Fitting a nanobody to UDP-2,3-diacylglucosamine diphosphatase

The surface this nanobody covers is made mostly of loops, bordered by helices and strands, with aromatic side chains lying among charged and polar ones. It belongs to UDP-2,3-diacylglucosamine diphosphatase from Bacteroidota. Every structure and change in binding here is predicted, and none is measured.

Target sequence: MNRILQPGKKIYFASDFHLGAPSHQDSLTREKLLLAWLERIRHDAGVIFLVGDLFDFWFEYKRVVPKGYVRFLGKLAELSDAGIEIIVFLGNRDMWMTDYFETELNIQTIRRPRTFVFNDKKFLIGHGDGLGKGDYGYKVLQVIFEGKLPRFLFNYIMPANLGMYLGYIWTKFSWRKKRKPEQYLGDDKEHLVGYSKAVEAKEHHDFYIYGHRHTMADVQLTPTARYINLGDWIWYNSYAVFDGNDVTLTQFKPKD

Starting nanobody: QVQLVESGGGLVQTGDSLRLSCAASGRTSSISRMGWFRQAPGKERELVAAISTASGFTYYADFAKGRFTISRDNAKNMLYLRMSSLKPEDTAVYYCAALYISPSGYGPVLKYYWGQGTQVTVSS

Modelled complex:
Amino acid sequence: MNRILQPGKKIYFASDFHLGAPSHQDSLTREKLLLAWLERIRHDAGVIFLVGDLFDFWFEYKRVVPKGYVRFLGKLAELSDAGIEIIVFLGNRDMWMTDYFETELNIQTIRRPRTFVFNDKKFLIGHGDGLGKGDYGYKVLQVIFEGKLPRFLFNYIMPANLGMYLGYIWTKFSWRKKRKPEQYLGDDKEHLVGYSKAVEAKEHHDFYIYGHRHTMADVQLTPTARYINLGDWIWYNSYAVFDGNDVTLTQFKPKD
Amino acid sequence: QVQLVESGGGLVQTGDSLRLSCAASGRTSSISRMGWFRQAPGKERELVAAISTASGFTYYADFAKGRFTISRDNAKNMLYLRMSSLKPEDTAVYYCAALYISPSGYGPVLKYYWGQGTQVTVSS
């Protein structure tokens, strides 16, 4: 379905905020920076895509959600109430979210890559975890993490305090791998580039937009197709903007 | 283009402290990350520490944790590395590096710029 943006309206893309990590204070600082970004873009945002791993760990029980993130959640609610469309993709860190964003914030959540068409431009958007060849260790874990039985056991059998504690230990352990800057410039982008080329061979898309890799990338796949990786809000504070015609990858820099 | 000039190297004894400085000039507003790398004779260049110019987030290699501190003065466009409890294995040429974000729509976005290096020698 082709959607034509109102004149002057733009589409914004950002991912990999990892709120909750590495410490409460670091997370709070990053949360406030995200608020400043959202406030700056609100005047011309028609659609905001948040492309996964907004939280370093989010598990949603039937009647309980993780504490915290009040400023971020409140800002999203405010923008949604003001008529700005916000769409959230779930990443490998927050994929256990169920209906909280939809019921409380009126924000659609999407787990798998999806095609959108804006101003006659075709976008494939997704977080990027578990796509393409390679990363088979993660893909095995992904089957477990996304299974209905493990989720049922975790939700109903595991005490909530124990379950959340185990989740936070997992995120603390894996965070050490994510914070090392050199690891984000190499091998992982080849999997998503390969995946995107395979999709392009079957169906043309003007833009392939992903997170997950924690690197800023803007790669020409063909004369008419581009791959964009959104970076993160740990090293780069980066985001992409569709101005109605073209996509630009840039950084958020607060005044002063 | 960005130019980086290191200073503060020299000969010190085991257990001493040393402060390296790096002055950045040129289009410094496009720098996303700065860091220190070191290269000992016959070894590959390795990351010592890095700091984000956007967020202030810092990273330290395992050998540097607890002994080295990276910091930045935005007003002066200066990067520092305070090294304490120096050991003979810290002997290397230390390079200042800046990760530049290139305004390119269809190519590599991130590019490193390097300083000339400053020699640090730690005697036993």

Numbering runs sequentially along each chain, not by an antibody scheme. Of the nanobody's three binding loops, CDR1 starts beside target Tyr236, CDR2 around target Trp235, and CDR3 over target Met216. Each trial edits the best nanobody so far, called the reference, and is compared with it.

Q: Do arginine 33 to proline, alanine 54 to isoleucine and tyrosine 112 to lysine weaken or strengthen binding? In CDR1, Arg33 rests against target Pro181 and Trp235 and hydrogen-bonds to Tyr236. Ala54 in CDR2 only grazes the target, and Tyr112 in CDR3 has no lasting contact.

A: They strengthen predicted binding, and all three enter the reference. Pro33 lies against the same target residues without the hydrogen bond, Ile54 reaches target Asn237, Gln251 and Lys253, and Lys112 brushes target Gln183. The nanobody shifts, its Ser32 gaining a backbone hydrogen bond while Ser52 and Ser55 lose their bonds to the target. Closer packing may outweigh those losses, though no single edit can claim the gain.

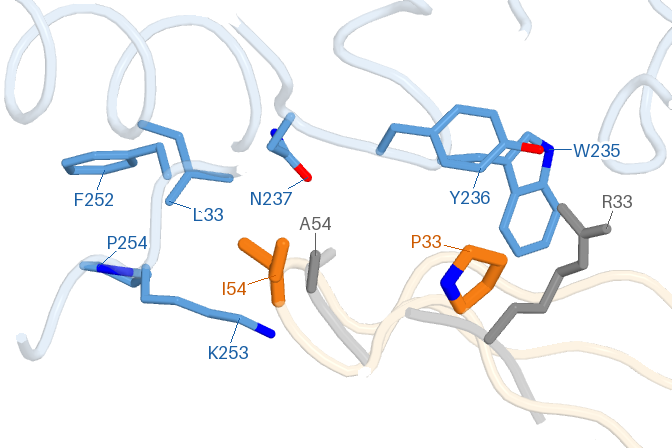
Alanine 54 to isoleucine and arginine 33 to proline near target Trp235, Tyr236 and Asn237, with old side chains gray, new ones orange and target residues blue. Dashes in these pictures mark polar contacts in a single prediction; some don't hold up in repeat predictions, and the text doesn't count them.

Q: Do serine 32 to leucine and glycine 107 to isoleucine help or hurt? The backbone of Ser32 bonds to target Gln251, and Gly107 in CDR3 skims target Asp218.

A: They hurt badly in the prediction. No reliable bound structure emerges, so we can only suspect that one or both sites lack room for a bulky side chain.

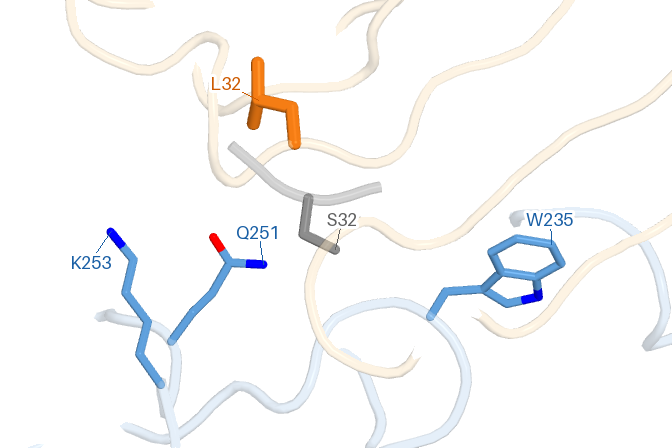
Serine 32 to leucine, with target Trp235, Gln251 and Lys253.

Q: Are serine 30 to aspartate and phenylalanine 57 to isoleucine tolerated without loss of affinity? Ser30 in CDR1 grazes target Gln251 and Lys253, while Phe57 in CDR2 sits against target Pro22, Asp26, Ile234 and Trp235.

A: No, predicted affinity falls. Asp30 stays peripheral, the nanobody shifts, and Ile57 keeps only target Trp235. A short branched chain probably cannot span the patch that a ring covers.

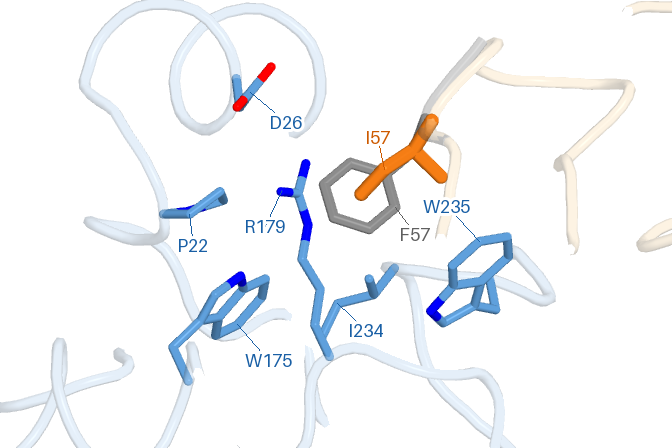
Phenylalanine 57 to isoleucine, with target Pro22, Asp26 and Trp235.

Q: Do serine 52 to leucine and isoleucine 101 to leucine weaken or strengthen binding? Ser52 in CDR2 lies against target Trp235, and Ile101 in CDR3 against target Met216 and Gln251.

A: They greatly weaken predicted binding and leave the nanobody's placement uncertain. Crowding beside target Trp235 is plausible, but the two edits cannot be separated.

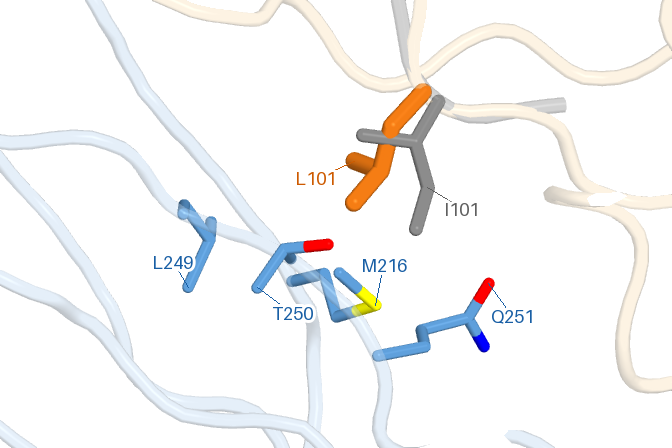
Isoleucine 101 to leucine, with target Met216 and Gln251.

Q: Do phenylalanine 57 to tyrosine and valine 109 to threonine help or hurt? Phe57 covers its patch beside target Trp235, and Val109 in CDR3 meets target Ala217 and Asp218.

A: Neither, by the computation, so the reference stays. Tyr57 keeps the ring's partners, which suggests that either aromatic serves. Thr109 merely brushes target Tyr184.

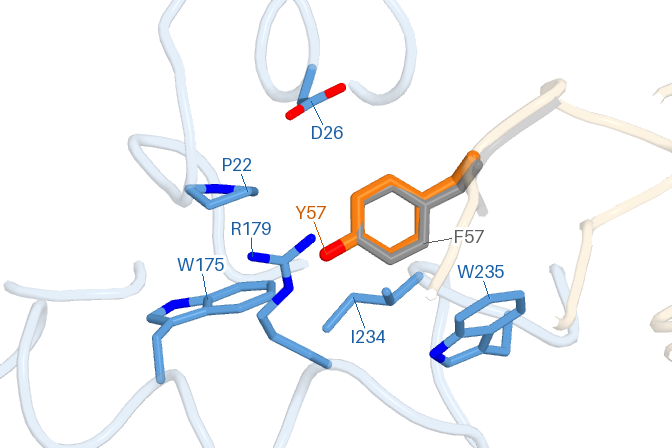
Phenylalanine 57 to tyrosine, with target Pro22, Asp26 and Trp235.

Q: Are threonine 58 to serine and valine 109 to threonine tolerated? Thr58 in CDR2 lightly touches target Arg179 and Trp235, and Val109 rests on target Ala217 and Asp218.

A: Yes, with predicted affinity about unchanged, though neither is kept. Ser58 grazes target Trp235 and Thr109 has no stable partner, so the valine's packing appears dispensable.

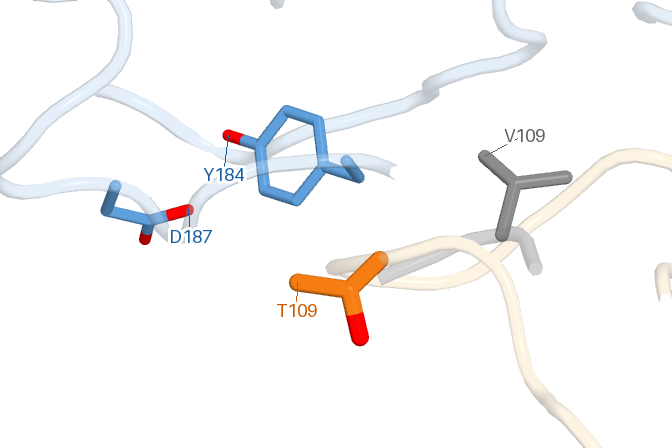
Valine 109 to threonine near target Tyr184 and Asp187, with the old binder laid onto the new pose.

Q: Do isoleucine 54 to asparagine, phenylalanine 57 to alanine and leucine 99 to lysine weaken or strengthen binding? Ile54 meets target Asn237, Gln251 and Lys253, Phe57 adjoins target Trp235, and Leu99 in CDR3 skims target Tyr236.

A: They sharply weaken modelled binding, and no dependable pose remains. Removing two hydrophobic contacts from CDR2 is a likely cause, although the new charge may contribute.

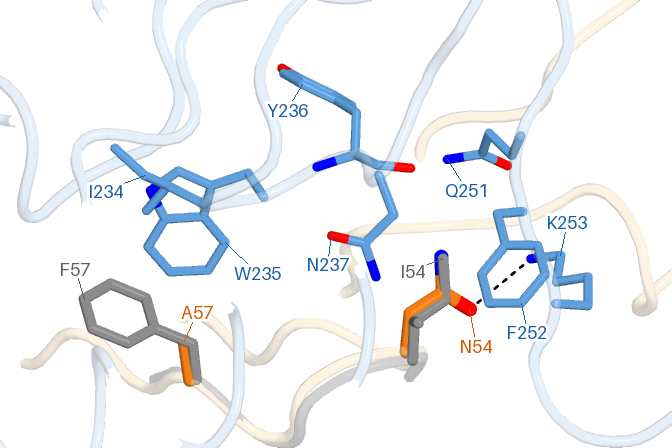
Isoleucine 54 to asparagine and phenylalanine 57 to alanine, with target Trp235, Asn237 and Lys253.

Q: Do alanine 50 to glutamate and leucine 110 to serine help or hurt? Ala50 in CDR2 sits against target Pro181 and Trp235, and Leu110 in CDR3 against target Met216.

A: They hurt predicted binding. Glu50 keeps the same neighbours, while Ser110 leaves target Met216 and only brushes Gln183 and Tyr184. The cost may come from putting a charge against nonpolar rings, from losing the leucine's packing, or from both.

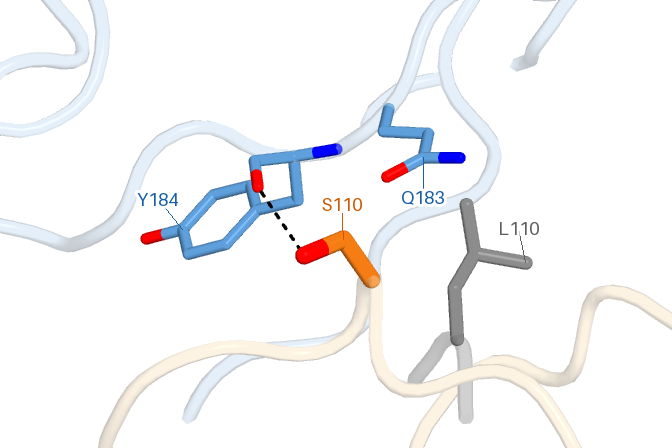
Leucine 110 to serine near target Gln183 and Tyr184, with the old binder laid onto the new pose.

Q: Are threonine 53 to asparagine and isoleucine 54 to leucine tolerated? Thr53 in CDR2 has no regular partner, and Ile54 touches target Asn237, Gln251 and Lys253.

A: No, computed affinity drops. Asn53 also finds no partner, and Leu54 keeps target Asn237 but trades the others for Leu33 and Pro254. Branching may matter, but the contacts do not clearly explain the loss.

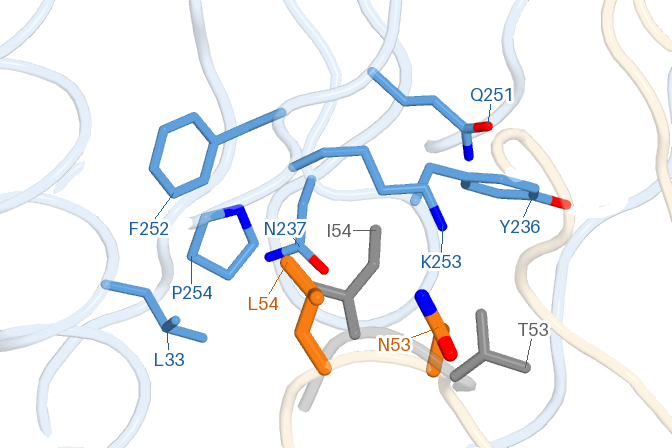
Isoleucine 54 to leucine and threonine 53 to asparagine, with target Leu33, Asn237 and Pro254.

Q: Do isoleucine 54 to tyrosine, tyrosine 59 to aspartate and lysine 112 to histidine weaken or strengthen binding? Ile54 lies by target Asn237, Tyr59 in CDR2 lines target Arg179, Lys180 and Trp235, and Lys112 grazes target Gln183.

A: They are predicted to weaken it greatly. Tyr54 meets only target Lys253 and Pro254, and Asp59 loses target Lys180. His112 hydrogen-bonds to target Gln183 and binder Asp62 forms a salt bridge with target Arg179, but these apparently cannot repay poorer packing in CDR2.

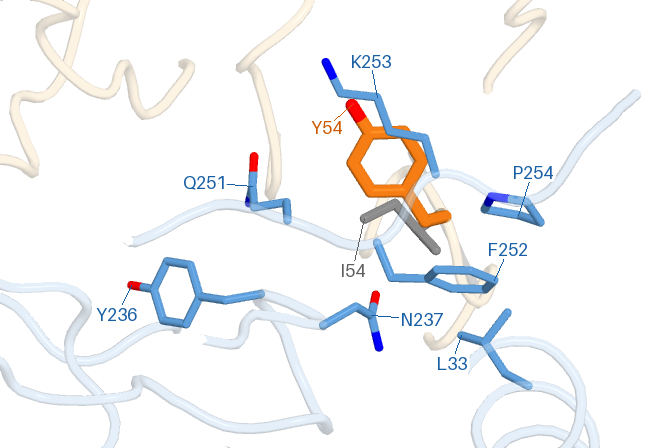
Isoleucine 54 to tyrosine, with target Asn237, Lys253 and Pro254.

Q: Do proline 33 to arginine and isoleucine 51 to leucine help or hurt? Pro33 nestles against target Pro181, Trp235 and Tyr236, while Ile51 in CDR2 hardly reaches that tryptophan.

A: They hurt predicted binding severely. Leu51 remains marginal. Arg33 regains its bond to target Tyr236, and binder Ser52 and Ser55 recover their original bonds as Ser32 loses its own. This reversal suggests that proline matters to the first trial's gain, though Leu51 may share the blame here.

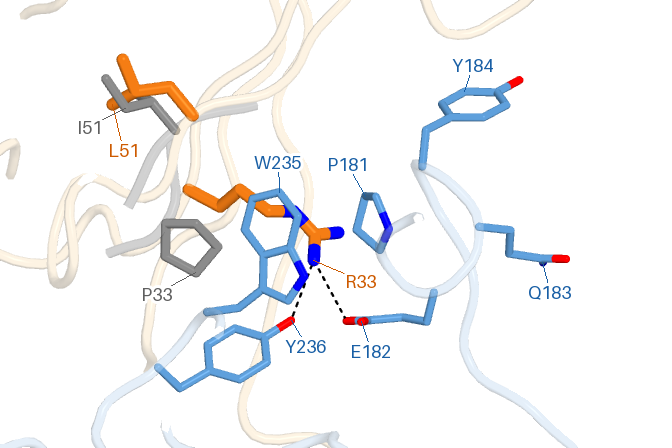
Proline 33 to arginine and isoleucine 51 to leucine, with target Pro181, Trp235 and Tyr236.

Q: Are serine 52 to proline, isoleucine 54 to methionine and leucine 99 to glutamine tolerated? The old residues lie by target Trp235, Asn237 and, more loosely, Tyr236, respectively.

A: No, much of the predicted affinity is lost, and no trustworthy pose is found. Proline may distort CDR2, but there are no contacts to check that against.

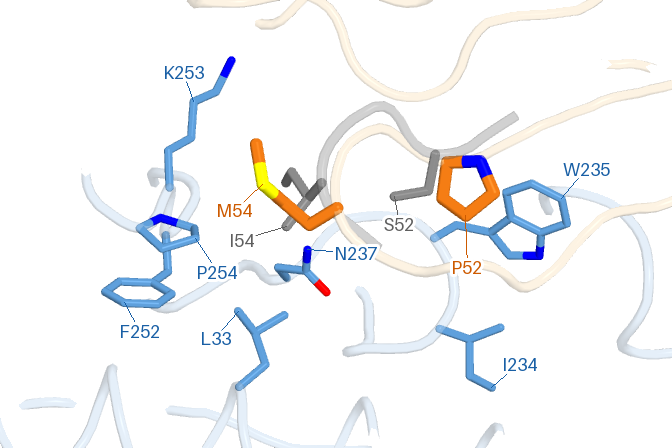
Isoleucine 54 to methionine and serine 52 to proline, with target Ile234, Trp235 and Asn237.

Q: Do serine 29 to isoleucine, phenylalanine 57 to tyrosine and valine 109 to isoleucine weaken or strengthen binding? In CDR1, the backbone of Ser29 bonds to target Lys253. Phe57 adjoins target Trp235, and Val109 meets target Ala217 and Asp218.

A: Neither; predicted binding is steady and the reference stands. Ile29 loses contact, Tyr57 adds target Trp175, and Ile109 keeps target Asp218. The bond from binder position 29 seems inessential.

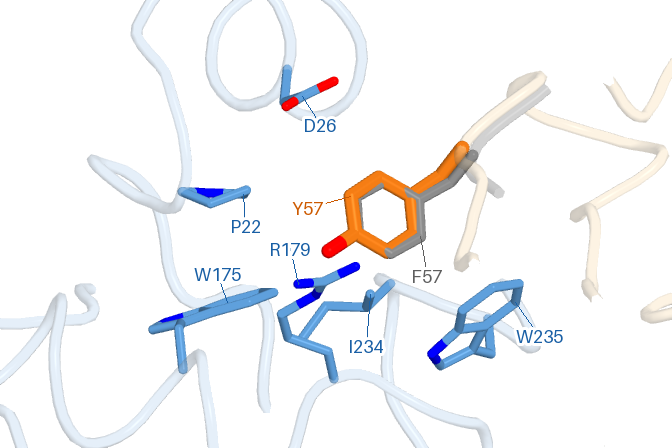
Phenylalanine 57 to tyrosine, with target Trp175, Ile234 and Trp235.

Q: Do serine 52 to asparagine and valine 109 to threonine help or hurt? Ser52 touches target Trp235 without a hydrogen bond, and Val109 lies on target Ala217 and Asp218.

A: They help predicted binding, and both join the reference. In a shifted pose, Asn52 stays against target Trp235 and hydrogen-bonds to Asn237 and the backbone of Ile234. Thr109 has no lasting contact and appears in two earlier neutral trials, so the likely source is the asparagine, whose amide can both donate and accept bonds.

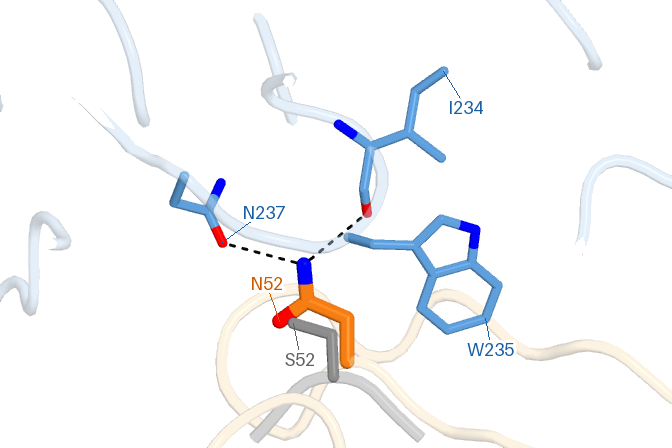
Serine 52 to asparagine, with target Ile234, Trp235 and Asn237.

Q: Are proline 33 to methionine, threonine 58 to phenylalanine and isoleucine 101 to aspartate tolerated? In the new reference, Pro33 rests on target Trp235 and Tyr236, Thr58 skims that tryptophan, and Ile101 has no stable partner.

A: No, expected affinity declines. Met33 adds target Pro181, the backbone of Phe58 bonds to target Arg179, and Asp101 meets target Gln251. Yet the nanobody shifts and its Ser32 loses the bond to target Gln251, again hinting that proline supports a better seating.

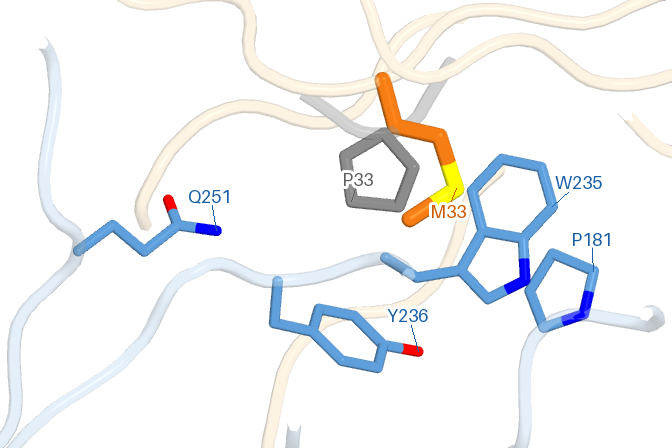
Proline 33 to methionine, with target Pro181, Trp235 and Tyr236.

Q: Do phenylalanine 57 to tyrosine, isoleucine 101 to valine and proline 103 to valine weaken or strengthen binding? Phe57 now touches target Pro22, Asp26, Trp175, Ile234 and Trp235, while the two CDR3 residues make no regular contact.

A: Neither; modelled binding holds level, and the edits are not kept. Tyr57 loses target Trp175, Val101 reaches target Met216, and Val103 stays free. These changes may be minor or may cancel.

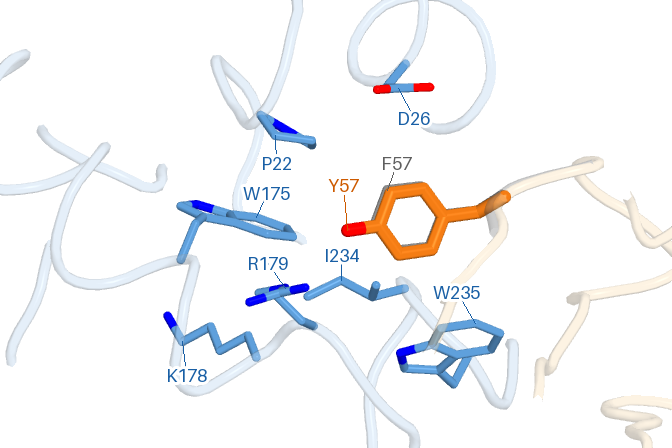
Phenylalanine 57 to tyrosine, with target Asp26, Trp175 and Trp235.

Q: Do phenylalanine 57 to tyrosine, isoleucine 101 to valine and proline 103 to threonine help or hurt? Again only Phe57, beside target Trp235, starts in steady contact.

A: Neither, in the prediction, and the reference is unchanged. Tyr57 keeps every partner except target Trp175. Val101 and Thr103 find none, which probably explains why they matter little.

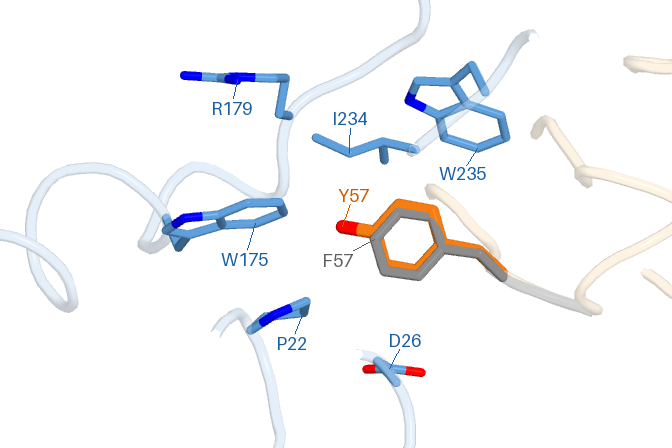
Phenylalanine 57 to tyrosine, with target Pro22, Ile234 and Trp235.

The best design overall carries Pro33, Asn52, Ile54, Thr109 and Lys112. It is predicted to bind far better than the starting nanobody, through a confidently modelled interface.

Final nanobody: QVQLVESGGGLVQTGDSLRLSCAASGRTSSISPMGWFRQAPGKERELVAAINTISGFTYYADFAKGRFTISRDNAKNMLYLRMSSLKPEDTAVYYCAALYISPSGYGPTLKKYWGQGTQVTVSS

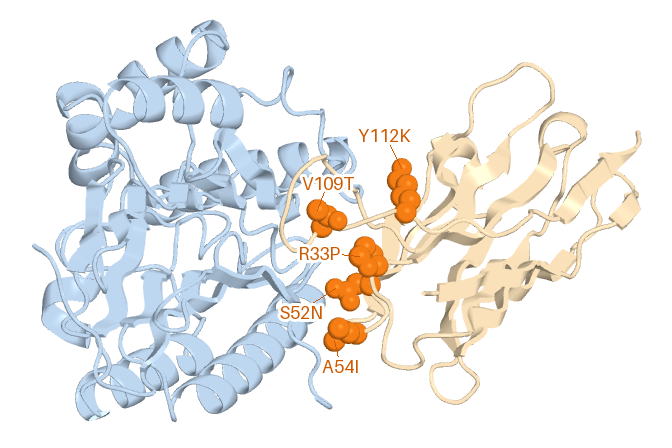
The whole final complex, with the target pale blue, the binder pale orange and side chains that differ from the start as orange spheres.

What does this target want from a binder? The predictions favor close packing around its Trp235, supplied by binder Pro33, Ala50, Asn52, Phe57 and Tyr59. On the binder they favor compact proline at 33, a hydrogen-bonding amide at 52, and either phenylalanine or tyrosine at 57. Less certainly, since edits come in groups, they favor a small residue at 50, an aromatic ring at 59, isoleucine at 54, which ends up against target Leu33 and Pro254, and leucine at 110 against target Met216 and Tyr236. Binder Ser32 and Lys112 add hydrogen bonds to target Gln251 and Gln183, while binder positions 29, 103 and 109 accept the substitutions tried.

The predictions disfavor binders with long side chains at 33, leucine or proline at 52, no ring at 57, acidic residues at 50 or 59, or added bulk at 32 and 107 together. They also warn against trading the close fit around target Trp235 for extra polar contacts elsewhere.